A nanobody against a clostridial DUF2325 protein, swap by swap

Our starting design was a nanobody that sat against a helical stretch of a DUF2325 domain-containing protein from Clostridia. Nothing here was measured in a laboratory: the structures and the effects on binding were all computed predictions.

The target sequence: MSVVIIGGLDRMNSHYKNICKKHGCKSKVFTQPPANFQNQIGNPDLIVVFTKTVAHKMLDVATLKAQRTGTAIKYCHSSSSGALDEVLSEHLAC

The starting nanobody: QVQLQESGGGLVQAGGSLRLSCAASGSITDGDVVGWYRQAPGKQREFVAISLRELIDYAGSVKGRFTISRDNAKNTVYLQMNSLEPEDTAVYYCNVLIRMRNYWGQGTQVTVSA

Predicted starting complex, target first:
Amino acid sequence: MSVVIIGGLDRMNSHYKNICKKHGCKSKVFTQPPANFQNQIGNPDLIVVFTKTVAHKMLDVATLKAQRTGTAIKYCHSSSSGALDEVLSEHLAC
Amino acid sequence: QVQLQESGGGLVQAGGSLRLSCAASGSITDGDVVGWYRQAPGKQREFVAISLRELIDYAGSVKGRFTISRDNAKNTVYLQMNSLEPEDTAVYYCNVLIRMRNYWGQGTQVTVSA
């Protein structure tokens, strides 16, 4: 399963990846908007957006992408390791 | 709880135009995603058009011919369909995403004859 993480804190990048790995997921983490962000999202199985720490443009692009393609998207207020762990646990239990 | 009702479908000759309307029972704002999808017999539902704020996108097969728009004061979403082709024949569904919840209409049939 592939996960794209959008927002969060730069210093937490490796922590986010490790949590995804713990759940058996491949991940990409975008804490800052890269060039051609819309293309770099790709077609993941899940998009997680840390709404407290995300640029407005990234939030809108992610939302539109998920809606257009039917990709699962989860909005998470907290960008902590525990919050991400909980979101992934809830999604995979389905 | 938002209900959506599409209208404006029907039978039209190739090259013709139709305007689909989607009336919502609740408020739609610029921050809500609005879209149109379609499903031809024996095929999966496919994306047609989507709008969020100033962002607008279309399926390649309809770009330049179809235009999505909305009138938030009337809680209504539109799809202007020009230069219709027989391949556009499908049931067209309105979709809105409001406060992270998806709402779908029942669909309106569009049939384009050669």
């Amino acid at each position: 399963m592939s996960v794209v993480i959008i927002g969060g804190l730069d210093r937490m990048n490796s922590h986010y990846k490790n949590i995804c790995k713990k759940h058996g997921c491949k991940s990409k983490v975008f804490t800052q908007p890269p060039a051609n962000f819309q293309n770099q999202i790709g077609n993941p199985d899940l998009i997680v957006v840390f709404t407290k720490t995300v640029a407005h443009k990234m939030l809108d692009v992610a939302t539109l992408k998920a809606q257009r393609t039917g990709t699962a998207i989860k909005y998470c207020h907290s960008s902590s390791s525990g919050a991400l762990d909980e979101v992934l646990s809830e999604h995979l239990a389905c | 709880q938002v209900q959506l009702q599409e209208s404006g479908g029907g039978l039209v000759q190739a090259g013709g135009s139709l305007r689909l309307s989607c009336a919502a029972s609740g408020s739609i704002t610029d921050g809500d995603v609005v879209g149109w999808y379609r499903q031809a017999p024996g095929k999966q539902r496919e994306f047609v058009a989507i709008s969020l704020r100033e962002l607008i996108d279309y399926a390649g097969s309809v770009k330049g011919r179809f235009t999505i728009s909305r009138d938030n004061a009337k809680n209504t979403v539109y799809l202007q369909m020009n230069s219709l082709e027989p391949e556009d024949t499908a049931v067209y569904y309105c979709n809105v995403l409001i406060r992270m919840r998806n709402y779908w209409g029942q669909g309106t049939q569009v049939t384009v004859s050669a």

Residues are numbered sequentially along each chain, not by an antibody scheme. In the binder's CDR2, I50, L52 and L55 gathered around the target's L64, while R53 and D57 formed salt bridges with the target's D60 and R68, respectively. The binder's framework contributed F47, against that same arginine, and Y37, hydrogen bonded to the backbone of the target's Q67. That glutamine also met V33 from CDR1 and N95, L97 and N102 from CDR3. Each candidate was built on the best design so far, which I'll call the baseline, and compared with it.

The first candidate, L55F in CDR2, scored below the baseline. The leucine had rested against the target's D60 and L64, and with phenylalanine the binder could not be placed reliably. Perhaps the ring was hard to accommodate in these surroundings.

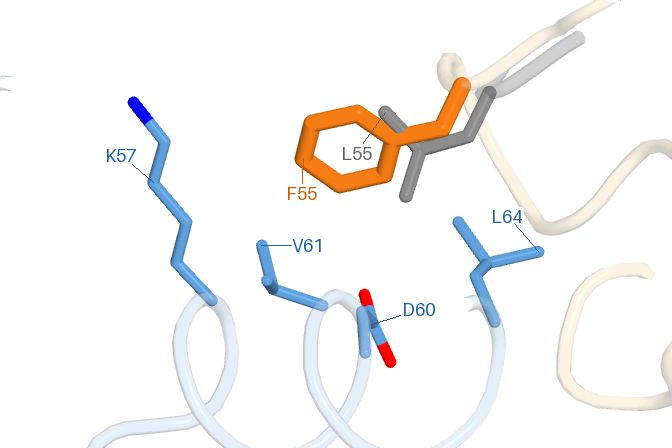
L55F is shown near the target's K57, D60, V61 and L64, with the old side chain gray, the new one orange and target residues blue. The close-ups each come from a single predicted structure, whose polar contacts are dashed; the text counts only contacts that most of the models share.

L52F, in the same loop, scored far below the baseline. This leucine had lain across the target's D60, T63 and L64. The new pose was uncertain, so crowding by the larger side chain was only a possible explanation.

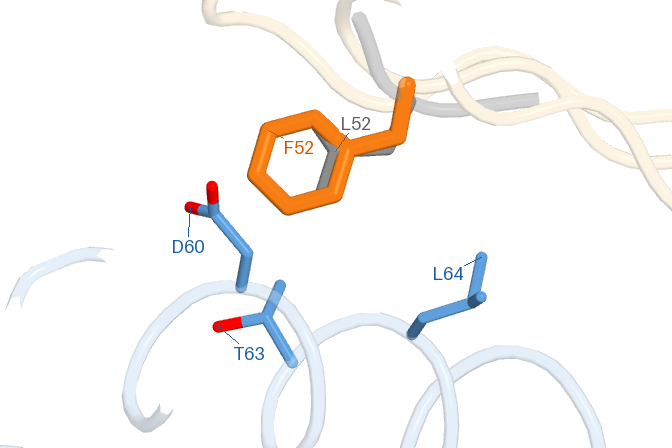
L52F is shown beside the target's D60, T63 and L64.

Next came L55A, which was predicted to be harmful. Alanine lost the leucine's contact with the target's D60 and only grazed L64, and the binder's I50 came away from the target's R68. A methyl group probably covered too little of the helix.

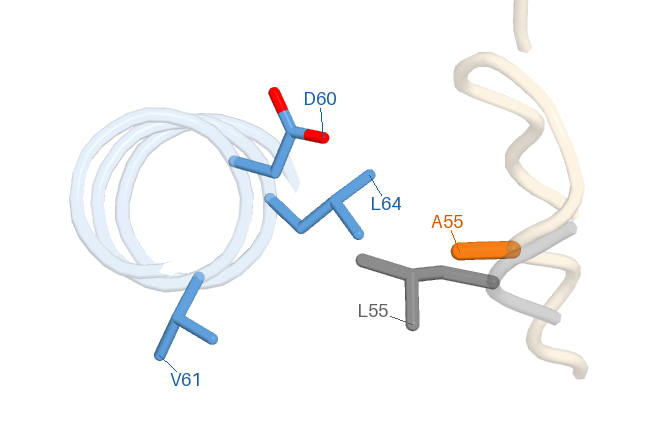
L55A appears with the target's D60, V61 and L64.

In CDR3, N95Q/L97N scored below the baseline. Both new residues kept their predecessors' roles at the target's Q67, a hydrogen bond from position 95 and packing from 97, but the binder's N102 lost its own bond to that glutamine. That loss may have mattered, though neither swap could be singled out.

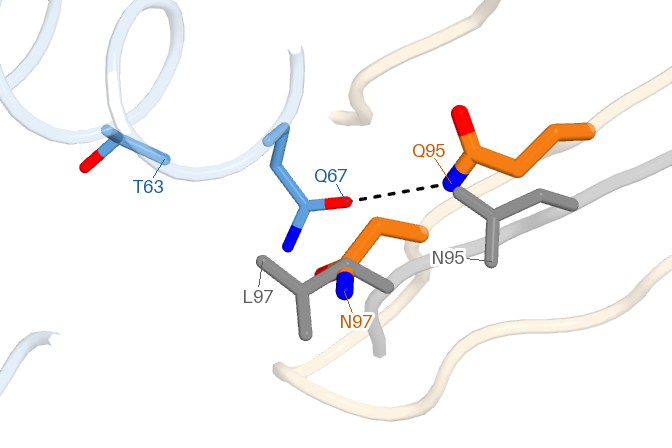
N95Q/L97N is drawn with the target's T63 and Q67.

L52Y/Y58P, both in CDR2, was predicted to be very harmful. The leucine had covered the target's D60, T63 and L64, while Y58 had only brushed the target's R68. No dependable pose emerged afterward. Tyrosine adds bulk and proline restricts the backbone, and either could have disturbed the loop.

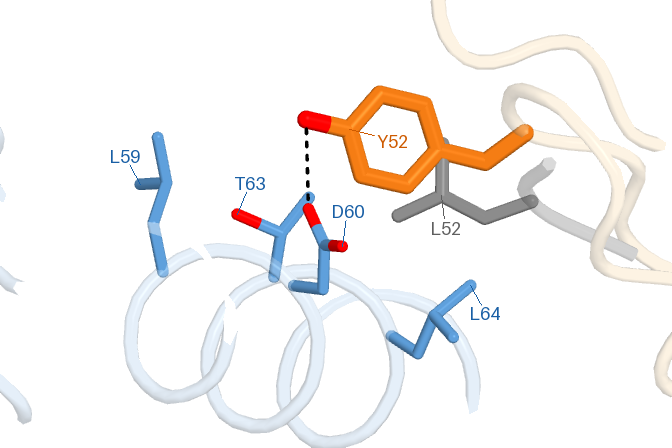
L52Y is shown with the target's L59, D60, T63 and L64.

Y58F/N95R scored lower than the baseline. Position 58 stayed at the fringe of the target's R68, and the new arginine bonded to the target's Q67 at both side chain and backbone. The binder's R53 and D57 also gained packing, yet N102 again lost its hydrogen bond. One reading is that a longer residue at 95 displaced a useful neighbor, although the swap was not tested alone.

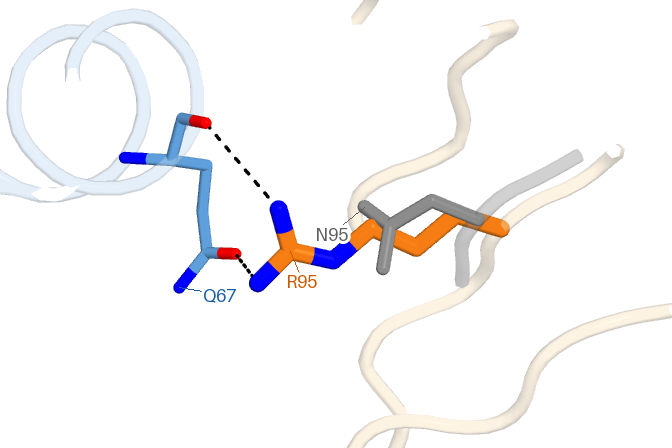
N95R is shown with the target's Q67.

The CDR2 swap I50T was predicted to be harmful. Isoleucine had reached the target's L64, Q67 and R68, whereas threonine scarcely met L64. The binder's D57 settled against the target's R68, but threonine itself apparently offered nothing in exchange for the lost packing.

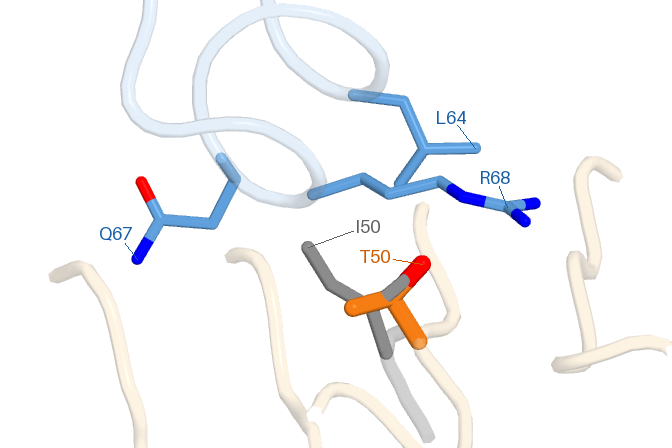
I50T appears beside the target's L64, Q67 and R68.

M100Q, in CDR3, scored above the baseline and was carried forward. Methionine and glutamine both lay against the target's Y75, so the contacts did not explain the gain. Glutamine has similar reach and is more polar, which might suit a partly exposed position.

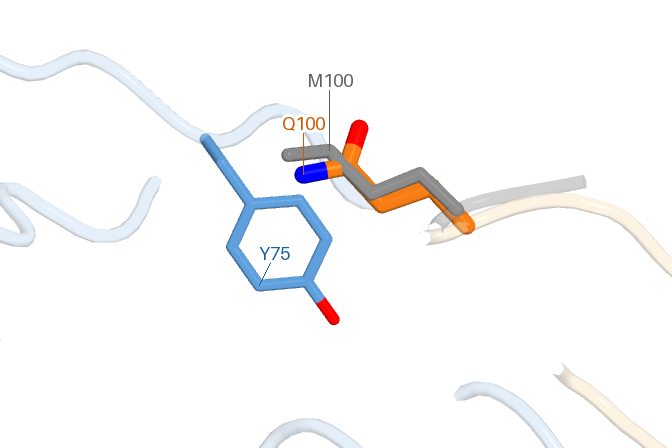
M100Q is drawn with the target's Y75.

On this new baseline, S51T/N95E scored far lower. Position 51, in CDR2, made only glancing contact with the target's L64 before and after. Glutamate at 95 kept a hydrogen bond to the target's Q67 and added packing. Those contacts gave no clear reason for the drop, though burying a charge without a partner could have been costly.

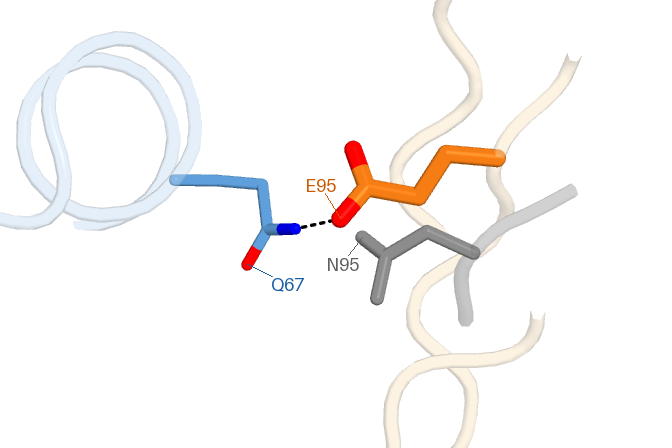
N95E appears with the target's Q67.

I50N was predicted to be helpful, and it joined M100Q in the baseline. Asparagine gave up isoleucine's contacts with the target's Q67 and R68, but stayed against L64 and hydrogen bonded to its backbone. Meanwhile, the binder's L52 slipped off that leucine. Compare threonine, which was also polar but made no such bond: the benefit probably came from an amide with the reach to meet the helix backbone.

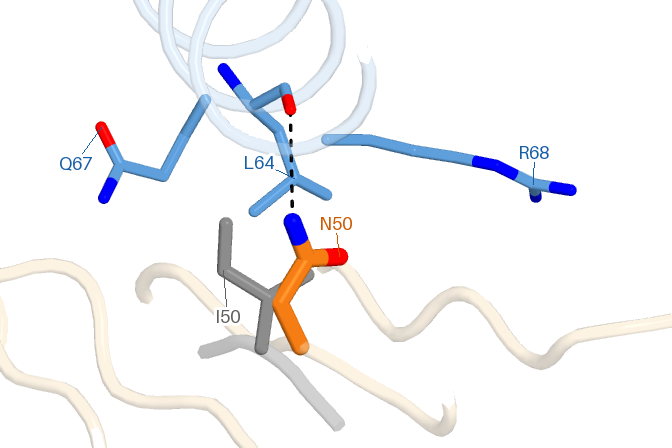
I50N is shown with the target's L64, Q67 and R68.

R53S, in CDR2, scored about level with the baseline and was not kept. Arginine had made a hydrogen bond to the target's H56 and a salt bridge to its D60, while serine hardly reached D60. Exposed polar pairs compete with water, which may be why these were dispensable.

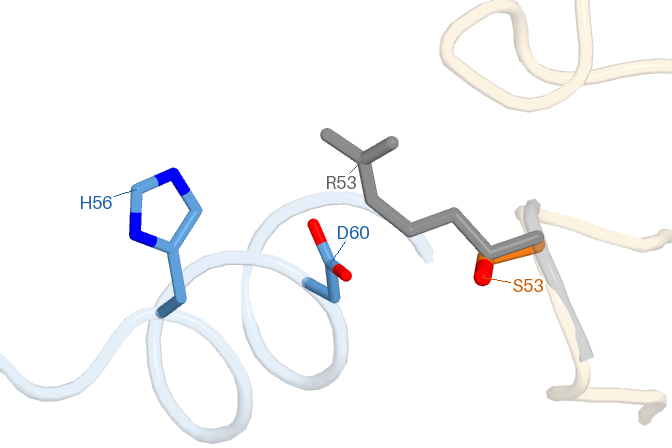
R53S is drawn with the target's H56 and D60.

L52F, tried again on the updated baseline, scored below it. The ring kept leucine's contacts with the target's D60 and T63, and the binder's I56 gained a backbone hydrogen bond to the target's Q38. However, the binder's R53 lost its bond to the target's H56, and the binder's E54 approached the like-charged D60. The ring seemed to shift the loop without covering any more target residues itself.

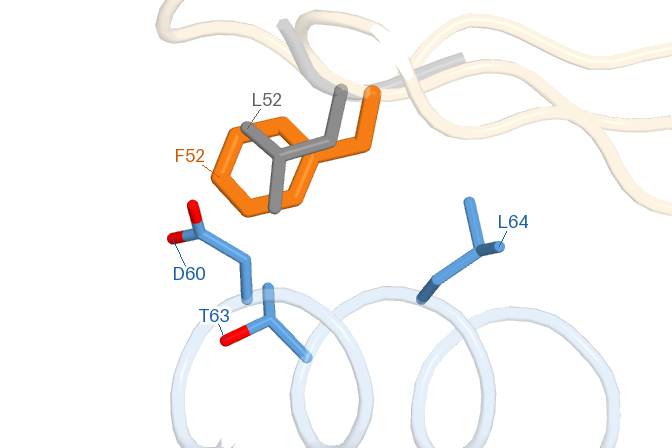
L52F appears alongside the target's D60, T63 and L64.

D30S, in CDR1, was predicted to be harmless but no help, and the baseline stood. Neither residue made lasting contact with the target, which fitted the lack of effect.

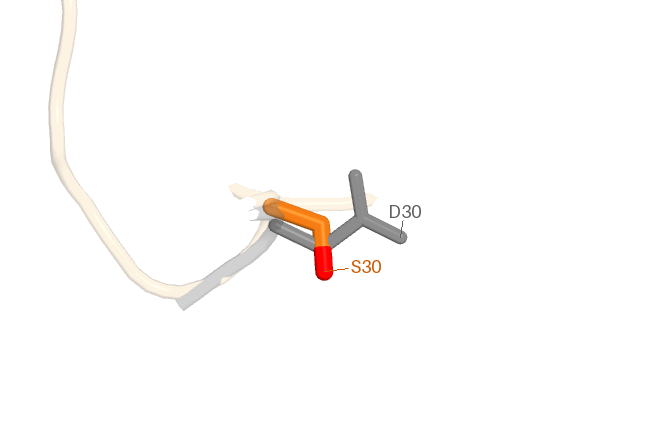
D30S is shown with no target residue near enough to draw.

With L52E, the design scored far below the baseline. Leucine's contacts with the target's D60 and T63 disappeared, and the binder took a different pose, with glutamate hydrogen bonded to the target's H15 and N18. An acid placed beside D60 would plausibly have been repelled from the original site.

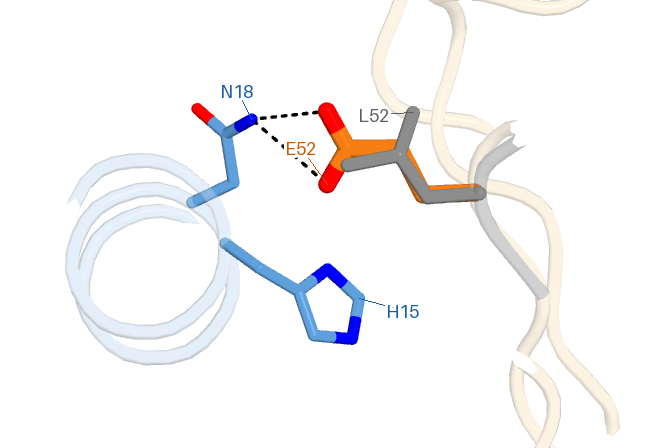
L52E is shown with the target's H15 and N18, the old binder laid onto the new pose.

Y58R scored much the same as the baseline and was set aside. The backbone of the binder's Y58 had by now formed a hydrogen bond to the target's R68, and the swap left only a faint contact. Gains nearby may have compensated: the binder's I56 bonded to the target's Q38, and the binder's D57 leaned on R68.

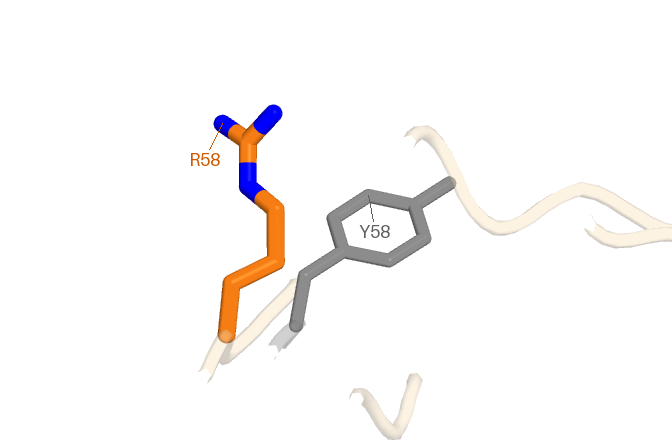
Y58R is drawn without target residues, none being close enough.

Y58S was predicted to be harmless, with no gain to carry forward. The backbone bond to the target's R68 again faded, and the binder's R53 let go of the target's H56. Apparently neither bond, nor the tyrosine ring, was essential.

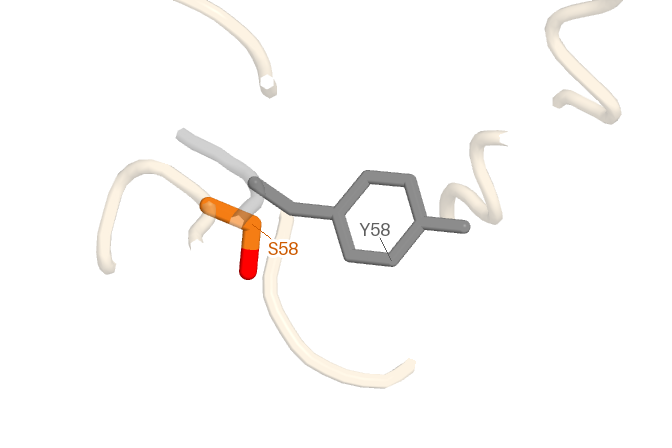
Y58S appears with no target residue in drawing range.

L52G scored below the baseline. Without a side chain, the position lost its packing on the target's D60 and T63 and merely skimmed D60 and L64. The binder's R53 and E54 now bonded to D60 through their backbones, and its V33 reached L64, but R53 lost its earlier salt bridge and hydrogen bond. The new contacts probably could not repay the missing leucine and a floppier loop.

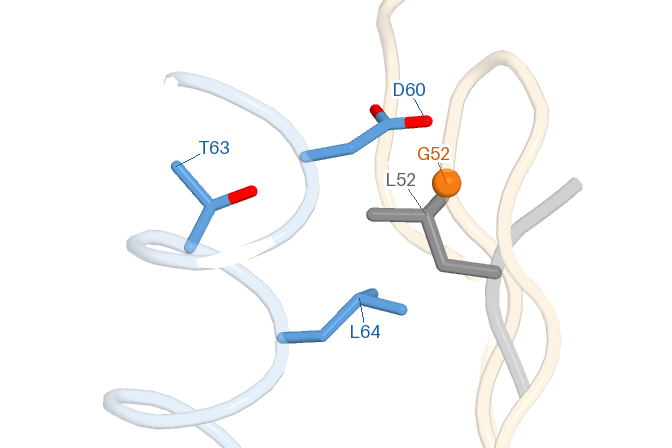
L52G is shown near the target's D60, T63 and L64.

V33I/L55F, spanning CDR1 and CDR2, scored above the baseline, and both swaps were kept. Valine had touched only the target's Q67, whereas isoleucine also reached T63 and L64. Phenylalanine kept leucine's contacts with the target's D60 and V61 and added K57. Elsewhere, the binder's I56 bonded to the target's Q38 and the binder's E54 neared D60, while its L52 and R53 lost the target's T63 and H56, respectively.

Broader nonpolar coverage of the helix may have outweighed those costs. Remember that L55F alone had scored below the starting design. Since then, the binder's L55 had moved from the target's L64 toward V61, perhaps making room for a ring, but V33I could equally have supplied the whole gain.

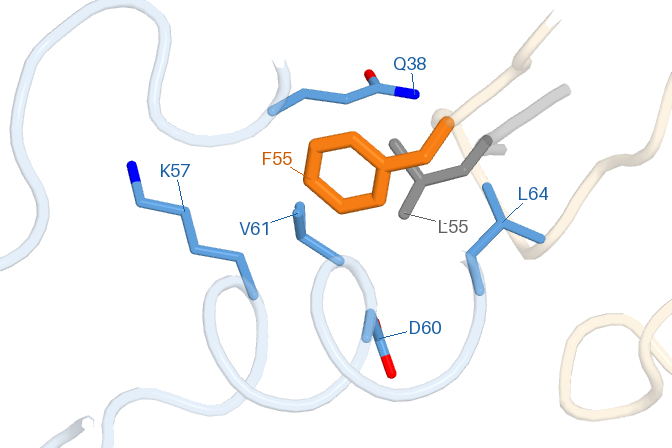
L55F is drawn with the target's Q38, K57, D60, V61 and L64.

Y58N scored on a par with the baseline, so tyrosine stayed. Both residues bonded to the target's R68 through their backbone, an interaction that needs no particular side chain.

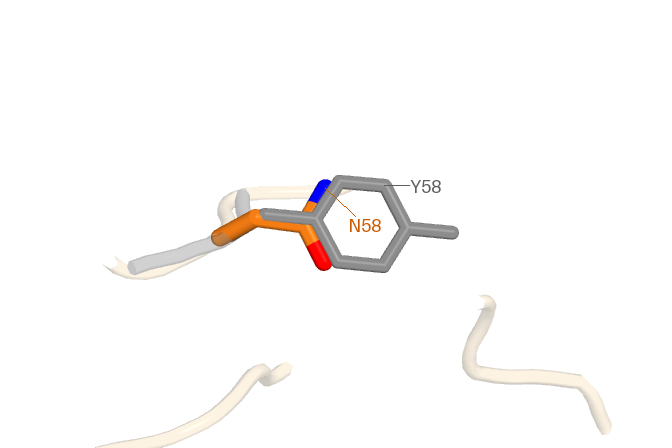
Y58N is shown with no target residue close enough to include.

The best design overall was therefore V33I/I50N/L55F/M100Q. It scored far above the start, and its interface was predicted with confidence.

Its sequence: QVQLQESGGGLVQAGGSLRLSCAASGSITDGDIVGWYRQAPGKQREFVANSLREFIDYAGSVKGRFTISRDNAKNTVYLQMNSLEPEDTAVYYCNVLIRQRNYWGQGTQVTVSA

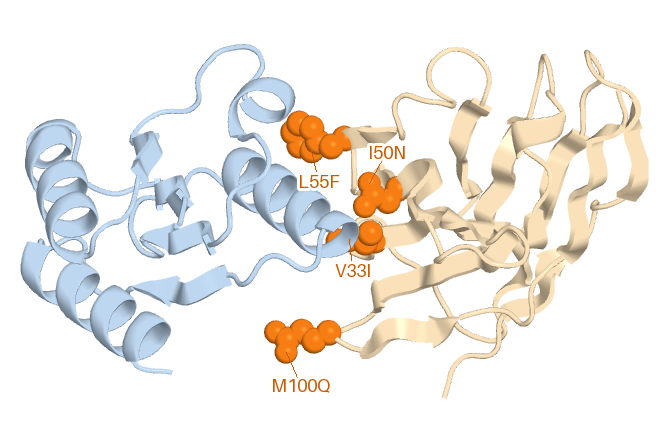
The final complex is shown with the target pale blue, the binder pale orange and the side chains that differ from the start as orange spheres.

So what did this target want from a binder? The predictions favored nonpolar cover along its helix from K57 to Q67, supplied by the binder's I33, L52 and F55. Leucine at 52 beat every replacement tried, whether aromatic, acidic or glycine. Position 55 seemed to need more than alanine, although phenylalanine was favored only in a later design, together with I33. At 50, the preference was for asparagine, whose amide could bond to the backbone of the target's L64, while threonine was one to avoid.

The predictions also favored preserving the binder's Y37, N95, L97 and N102 around the target's Q67, since every candidate with a longer or charged residue at 95 scored lower, though always alongside a second swap. The binder's F47 and D57 held the target's R68 with a ring and an opposite charge, but were never varied. Glutamine was preferred to methionine at binder position 100, despite not being among the final contacts. The swaps tried alone at binder positions 30, 53 and 58 made little predicted difference, so the side chains to choose most carefully were those fitted directly against the helix.